A glutamate on the face of a helix lay at the center of the site studied here, on an acyl carrier protein from Actinomycetes. The binder was a 112-residue nanobody, numbered sequentially along its chain and not by an antibody scheme. All structures and effects on binding described here were computed, and none was measured.

Target sequence: MTTEGIIEILTDMGVATDDIDDSSSMRETLGLDSTEMVELRLEIKEKYGVVLDFAAQPDFTVGELAALVSSGHTVRAE

Starting nanobody: EVQLVESGGGLVQAGGSLRLSCVASGITLENEVLAWYRQPPGNERDWVATIYDEITYYADSVKGRFTVSRDNAKNTLYLQMNSLEPEDTATYYCWDLIAGIWGQGTLVTVSS

Co-folded model of the target and the binder:
Amino acid sequence: MTTEGIIEILTDMGVATDDIDDSSSMRETLGLDSTEMVELRLEIKEKYGVVLDFAAQPDFTVGELAALVSSGHTVRAE
Amino acid sequence: EVQLVESGGGLVQAGGSLRLSCVASGITLENEVLAWYRQPPGNERDWVATIYDEITYYADSVKGRFTVSRDNAKNTLYLQMNSLEPEDTATYYCWDLIAGIWGQGTLVTVSS
Repeated sequence: MTTEGIIEILTDMGVATDDIDDSSSMRETLGLDSTEMVELRLEIKEKYGVVLDFAAQPDFTVGELAALVSSGHTVRAE
Repeated sequence: EVQLVESGGGLVQAGGSLRLSCVASGITLENEVLAWYRQPPGNERDWVATIYDEITYYADSVKGRFTVSRDNAKNTLYLQMNSLEPEDTATYYCWDLIAGIWGQGTLVTVSS
């Protein structure tokens, strides 16, 4: 699993992806609103089986998402 | 009881190097998704680097200067920091994204 898969999801959601790098965060850098964050969670779960937990970690970088997807693990609340 | 304990921080002059360690107990790091974060004085925590298996990701500000690695035999996560700048001054934390566990932090001060 690579950052390419994350970028594909973002592109399919209509996010501009021209300047994305590993440090780009979903909320802070890319500006996803609450609705888009929910959509991202659903797309990642659907495509990769990985469930993001925004209560534990409210924002993720492209690099973190790529690592989580590569691991196949579900992020747990503390 | 699961713990992550950082060490290796200290005072270093600009251009210097430090190696941070994060030793885990109560959990095996081998298959975890691990990250380093840092919190500059008076600021929020910023992502630094993430590692899963042999795959690594870095913040732009540290690429080429910092290297994250893991030694499974020692159950330890490392951050090798080279070419340090005053902007790197922060408390550095290790974070296990899967277990949801933070370490206590280790302070790095880079003087000009």

In the starting model, that glutamate, target E64, accepted a hydrogen bond from binder Y37 and packed against binder W47, T50 and L97. The same target helix presented G63, A67, L68, S70 and S71, with loop residues D22, Q57 and H73 nearby. The best design at any point served as the baseline for the next, beginning with this one.

## Design 1: A35S and T50V

This pair was predicted to boost binding greatly. In CDR1, A35 had only grazed target E64, whereas serine hydrogen-bonded to it. In CDR2, T50 had packed against E64 alone, and valine also reached target G63 and A67. The hydroxyl plausibly satisfied the carboxylate while valine suited the small nonpolar neighbors, though their contributions could not be separated. Despite the loss of a backbone hydrogen bond between binder I98 and target R76, this became the baseline.

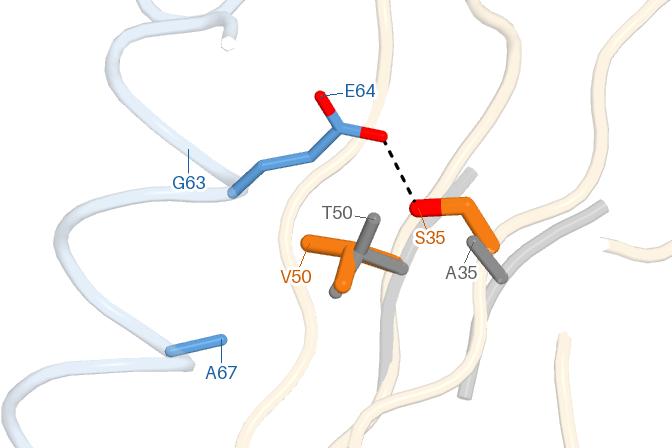
T50V and A35S beside target G63, E64 and A67, with old side chains gray, new ones orange and target residues blue. Dashes in these pictures mark polar contacts in a single prediction; a bond that most other predictions lack is treated as absent in the text.

## Design 2: V50F and Y52R

The predicted effect of these CDR2 mutations was strongly negative. V50 had sat against target G63, E64 and A67, and Y52 against S70 and S71, but the variant could not be docked reliably. Phenylalanine may have been too large so close to the helix, and arginine replaced a flat ring with a flexible, charged chain. Both were dropped.

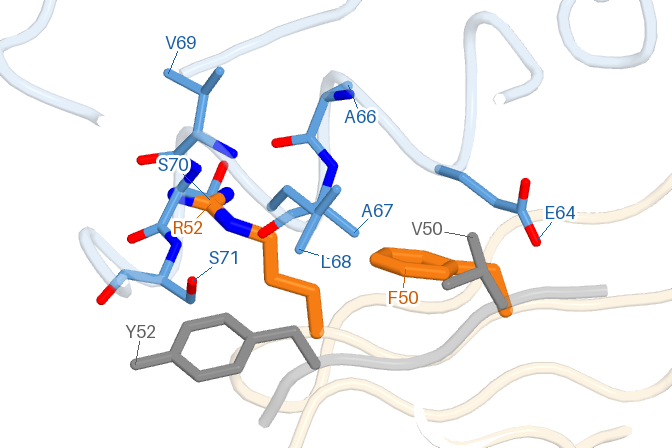
Y52R and V50F laid onto the earlier pose, near target E64, A67, S70 and S71.

## Design 3: Y57L and G100N

Together, these mutations were computed to be favorable. In CDR2, Y57 had covered target T3, G63 and A66, while leucine kept only G63. In CDR3, G100 had hardly reached target A56, but asparagine hydrogen-bonded to its backbone. Binder L97 also gained a backbone hydrogen bond to target Q57, and W95 packed against E64. Better anchoring of CDR3 may have outweighed the reduced packing at 57. The baseline took both mutations.

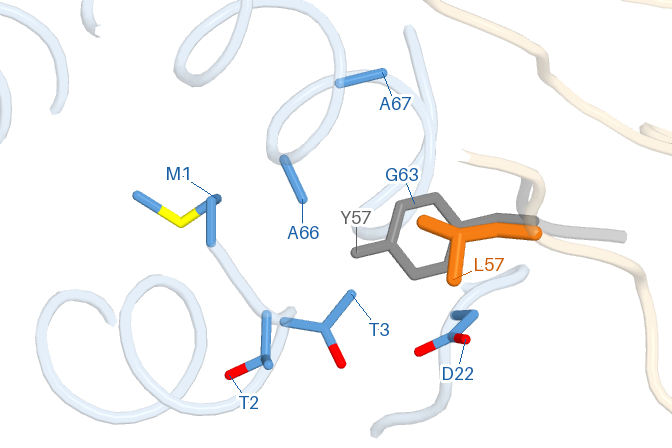
Y57L near target T3, G63 and A66.

## Design 4: Y52W and A59L

These CDR2 changes were predicted to diminish binding sharply. Y52 had rested on target S70 and S71, and tryptophan instead met A67, S71 and H73. Residue 59 only brushed target S23 in either form. Binder V33 lost its packing on A67, and L97 and N100 lost their hydrogen bonds, suggesting that added bulk had shifted the nanobody. Neither change was kept.

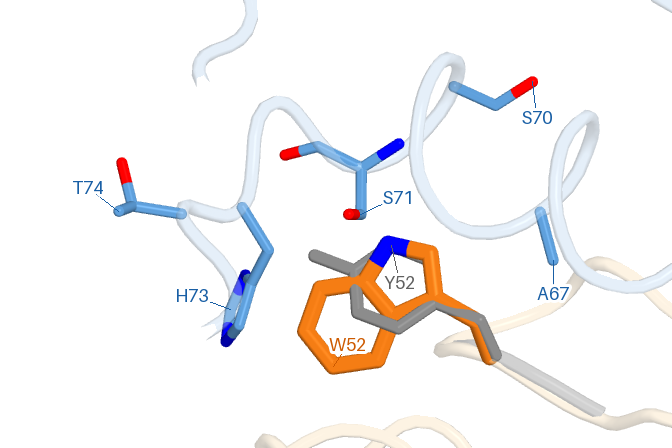
Y52W near target A67, S70, S71 and H73.

## Design 5: L57V and N100S

This combination was computed to be highly unfavorable. Valine kept leucine's contact with target G63 and added D22, but serine, probably too short, lost asparagine's bond to the backbone of target A56. Binder W95 traded its packing on E64 for a hydrogen bond to Q57, and L97 lost its own bond to Q57. The baseline stood.

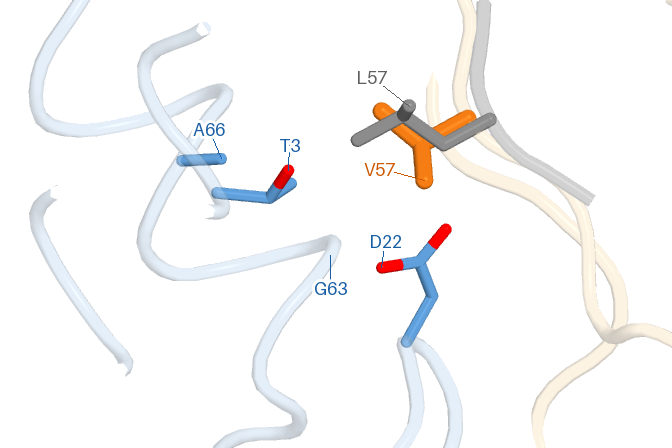
L57V near target D22 and G63.

## Design 6: V50I and I98M

Though conservative, these mutations were predicted to be very deleterious. V50 had packed against target E64 and A67, while I98 in CDR3 had lain loosely by Q57, L68 and S71. No trustworthy complex emerged. Even one extra carbon may have crowded position 50, although methionine could also have been responsible, and both were discarded.

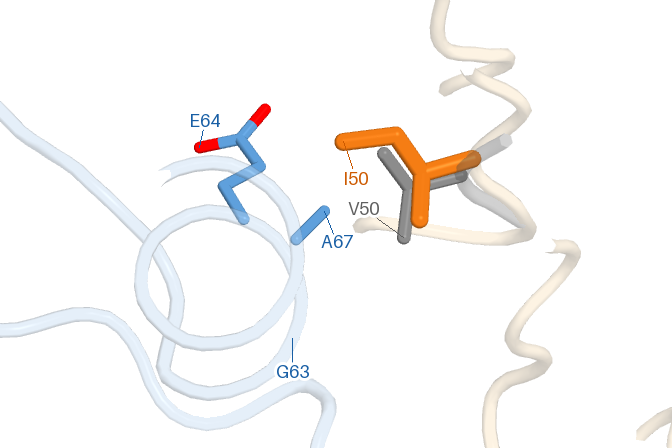
V50I beside target G63, E64 and A67.

## Design 7: Y52Q and L97Y

A large negative effect was predicted for this pair. It removed the ring lying on target S70 and S71 and put a bigger, more polar residue in place of L97, which had packed against target Q57, E64 and L68. With no reliable placement for the variant, the cause stayed unclear. The baseline was unchanged.

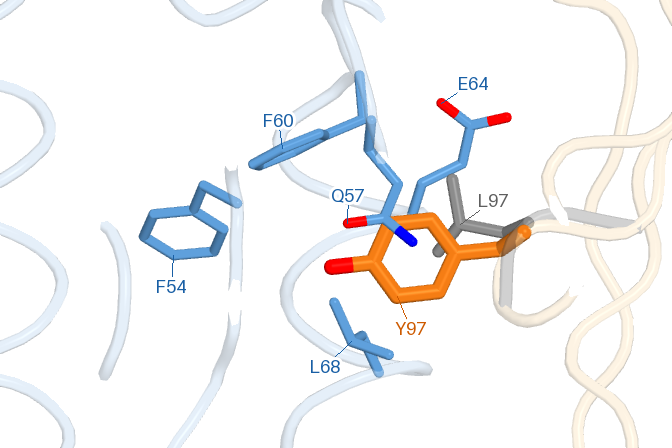
L97Y laid onto the earlier pose, among target F54, Q57, F60, E64 and L68.

## Design 8: S35M and Y58F

Binding was predicted to diminish greatly with these mutations. S35 had hydrogen-bonded to target E64, whereas Y58 in CDR2 had only skimmed D22. The new complex was too uncertain to interpret, but methionine seemed the likelier cause, since it adds bulk and cannot replace the hydroxyl. Neither was retained.

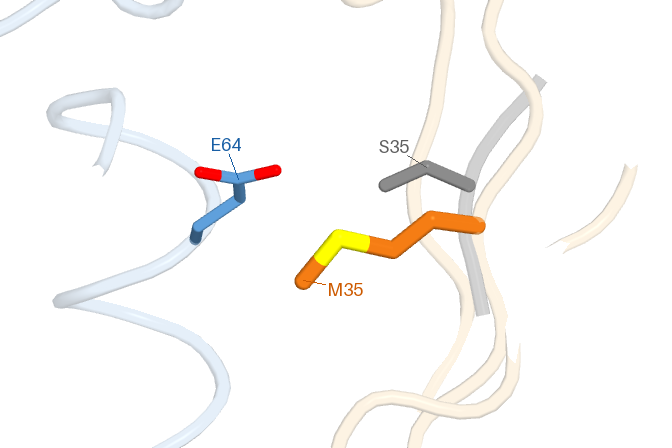
S35M beside target E64.

## Design 9: S35V and L57M

These substitutions were computed to be strongly unfavorable. S35 had bonded to target E64 and L57 had packed against G63, but the variant found no convincing position. Valine, though small, offers a carboxylate no hydrogen bond, which may explain the result; methionine's share was unknown. Both were set aside.

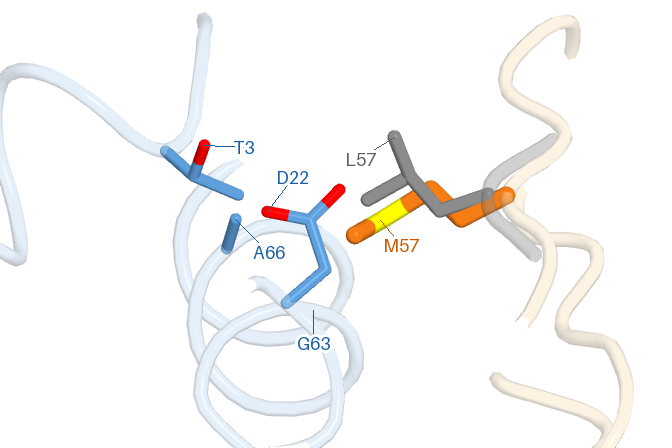
L57M laid onto the earlier pose, near target T3, D22, G63 and A66.

## Design 10: V50R and L97I

The predicted effect here was negative and large. Both original residues had packed against target E64, with V50 also on A67 and L97 on Q57 and L68. No dependable binding mode was found. Arginine could in principle pair with E64 but probably lacked room, and isoleucine's branching may have altered the fit of CDR3. The baseline remained.

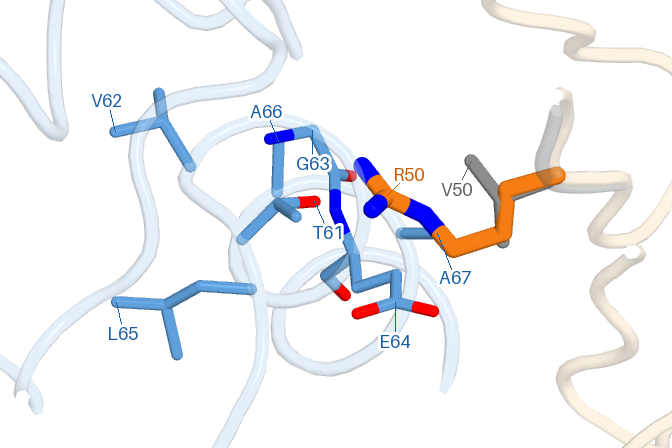
V50R laid onto the earlier pose, against target G63, E64 and A67.

## Design 11: V50Y and I98T

This design was predicted to be severely deleterious. Tyrosine replaced the compact valine on target E64 and A67, and threonine made the loose contact near L68 more polar. The docking was unreliable, as with the other enlargements at 50, consistent with a tight space there. It was not carried forward.

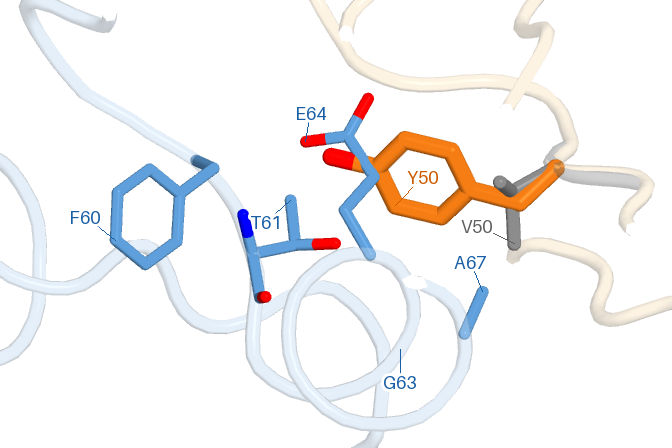
V50Y laid onto the earlier pose, near target T61, G63, E64 and A67.

## Design 12: S35A and N100G

Restoring these two starting residues was predicted to diminish binding substantially. Alanine lost the hydrogen bond to target E64, and glycine lost the one to A56, making no lasting contact. Binder L97 also lost its bond to Q57. New hydrogen bonds from binder N31 to H73 and W95 to Q57 apparently did not compensate. This supported S35 and N100 jointly, and both stayed.

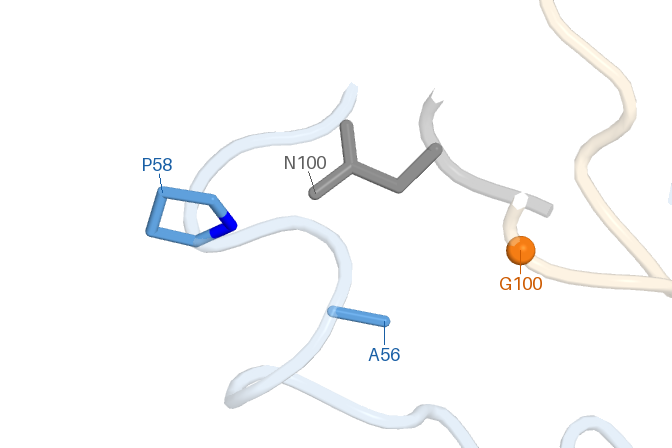
N100G near target A56 and P58.

## Design 13: I55K and L97F

These mutations were computed to be unfavorable. Residue 55 in CDR2 moved from a faint contact with target S70 to an equally faint one with M1. Phenylalanine kept leucine's packing on target E64 and L68 and reached F54 and F60, but the backbone bond to Q57 disappeared, as did binder N100's bond to A56. The extra packing may have come at the cost of displacing CDR3. The baseline held.

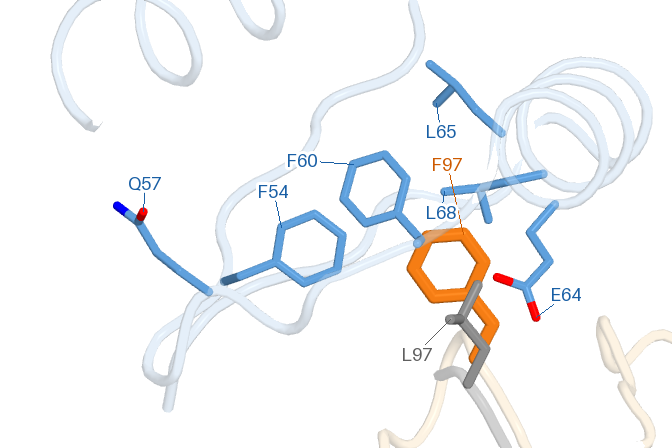
L97F among target F54, Q57, F60, E64 and L68.

## Design 14: W95G and I98Y

A strongly deleterious effect was predicted for these CDR3 mutations. W95 had packed against target E64, and I98 had been marginally in touch with Q57, L68 and S71. The variant had no credible pose. Removing the indole could have left a cavity and loosened the loop, though tyrosine may also have fitted poorly. Both were abandoned.

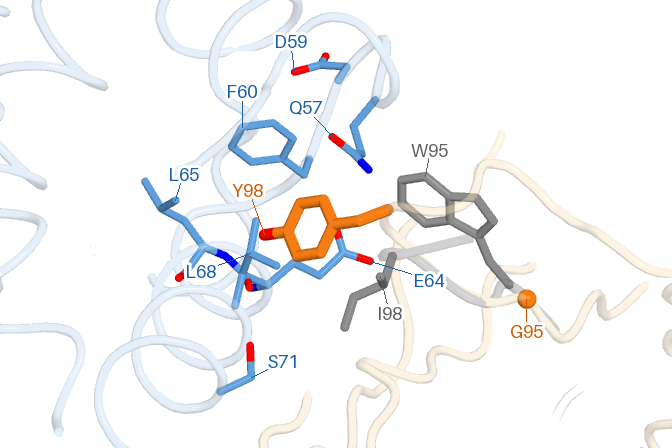
I98Y and W95G laid onto the earlier pose, near target Q57, E64, L68 and S71.

## Design 15: I55D and I98L

This pair was predicted to be beneficial. I55 had scarcely met target S70, whereas aspartate packed against M1 and hydrogen-bonded to its backbone; binder L57 also reached M1. Leucine turned the loose contacts of I98 into packing on target L68 and H73, perhaps because it branches farther from the backbone. Either mutation could have supplied the gain, and both entered the baseline.

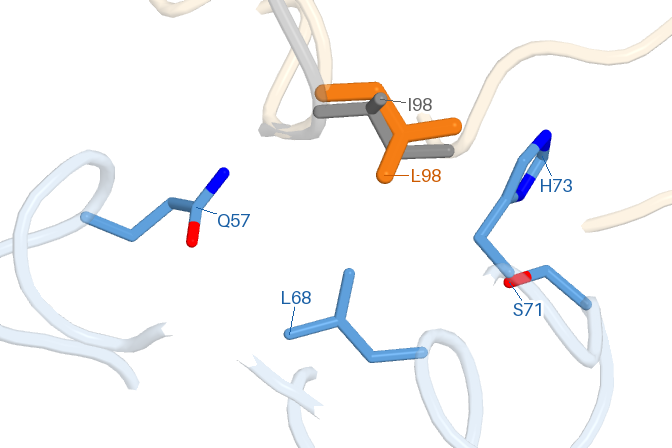
I98L near target Q57, L68, S71 and H73.

## Design 16: T56I and A99I

The two isoleucines were predicted to be neutral. Residue 56 in CDR2 only grazed target M1 before and after, and residue 99 in CDR3 made no stable contact in either form. Binder W95 and L97 gained packing on F60, while W47 lost G63 and L97 lost its bond to Q57. These shifts may have offset each other, and the baseline was kept.

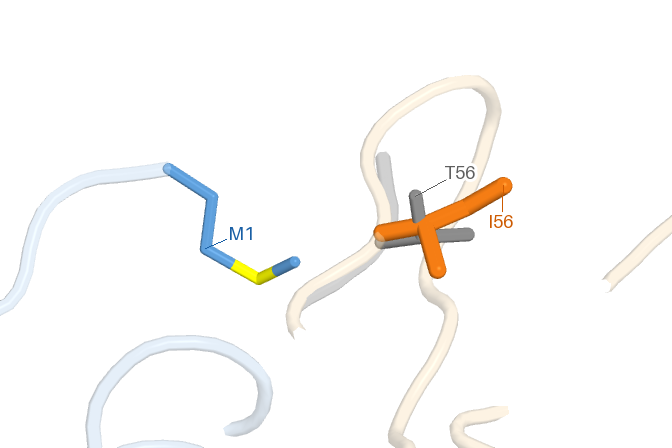
T56I near target M1.

## Design 17: L57P and L97V

Replacing these leucines was computed to be very unfavorable. Proline met target D22 in place of M1 and G63, and binder W47 also lost G63. Valine still packed against E64 and L68, but without the backbone bond to Q57. Proline may have distorted the CDR2 strand, and the shorter valine may have repositioned CDR3. Neither was adopted.

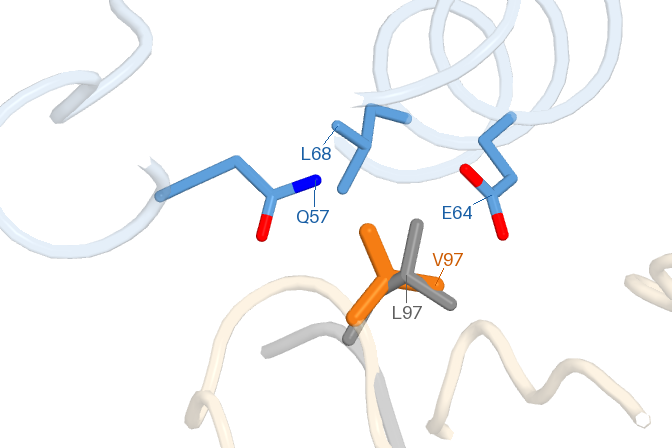
L97V near target Q57, E64 and L68.

## What the predictions favored

Design 15 was the best overall, carrying A35S, T50V, I55D, Y57L, I98L and G100N. Its interface was modelled with confidence, and its predicted binding was far better than that of the starting nanobody.

Final nanobody: EVQLVESGGGLVQAGGSLRLSCVASGITLENEVLSWYRQPPGNERDWVAVIYDEDTLYADSVKGRFTVSRDNAKNTLYLQMNSLEPEDTATYYCWDLLANIWGQGTLVTVSS

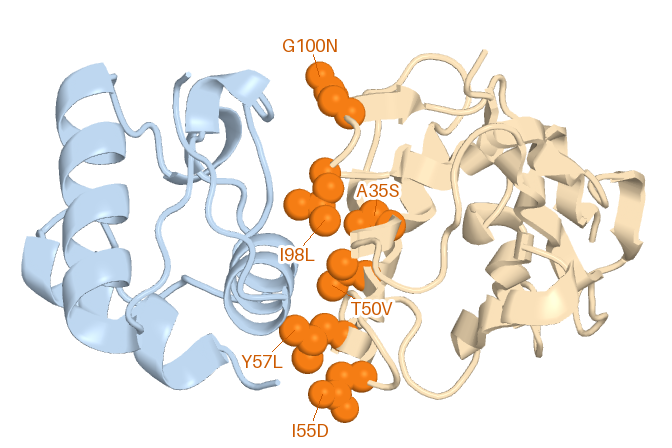
The whole final complex, with the target pale blue, the binder pale orange and side chains that differ from the start as orange spheres.

Because mutations came in pairs, preferences at single positions remained inferences. The predictions favored surrounding target E64 with hydroxyl donors at binder S35 and Y37, and with packing from W47, V50, W95 and L97. Along the helix, they favored compact nonpolar residues at V33, V50 and L57, tyrosine at 52 over target S70 and S71, and leucines at 97 and 98 against L68. At the edges, they favored polar side chains able to reach the target backbone, with D55 at M1 and N100 at A56.

The changes to avoid, by these predictions, were anything larger than valine at 50, loss of the hydroxyl at 35, shortening of N100, and replacement of Y52, W95 or L97. Extra hydrophobic bulk at 56 and 99 brought no predicted benefit. Binder E44 and D60 remained near the like charges of target E28 and D21, and whether relieving those pairings would help was not tested.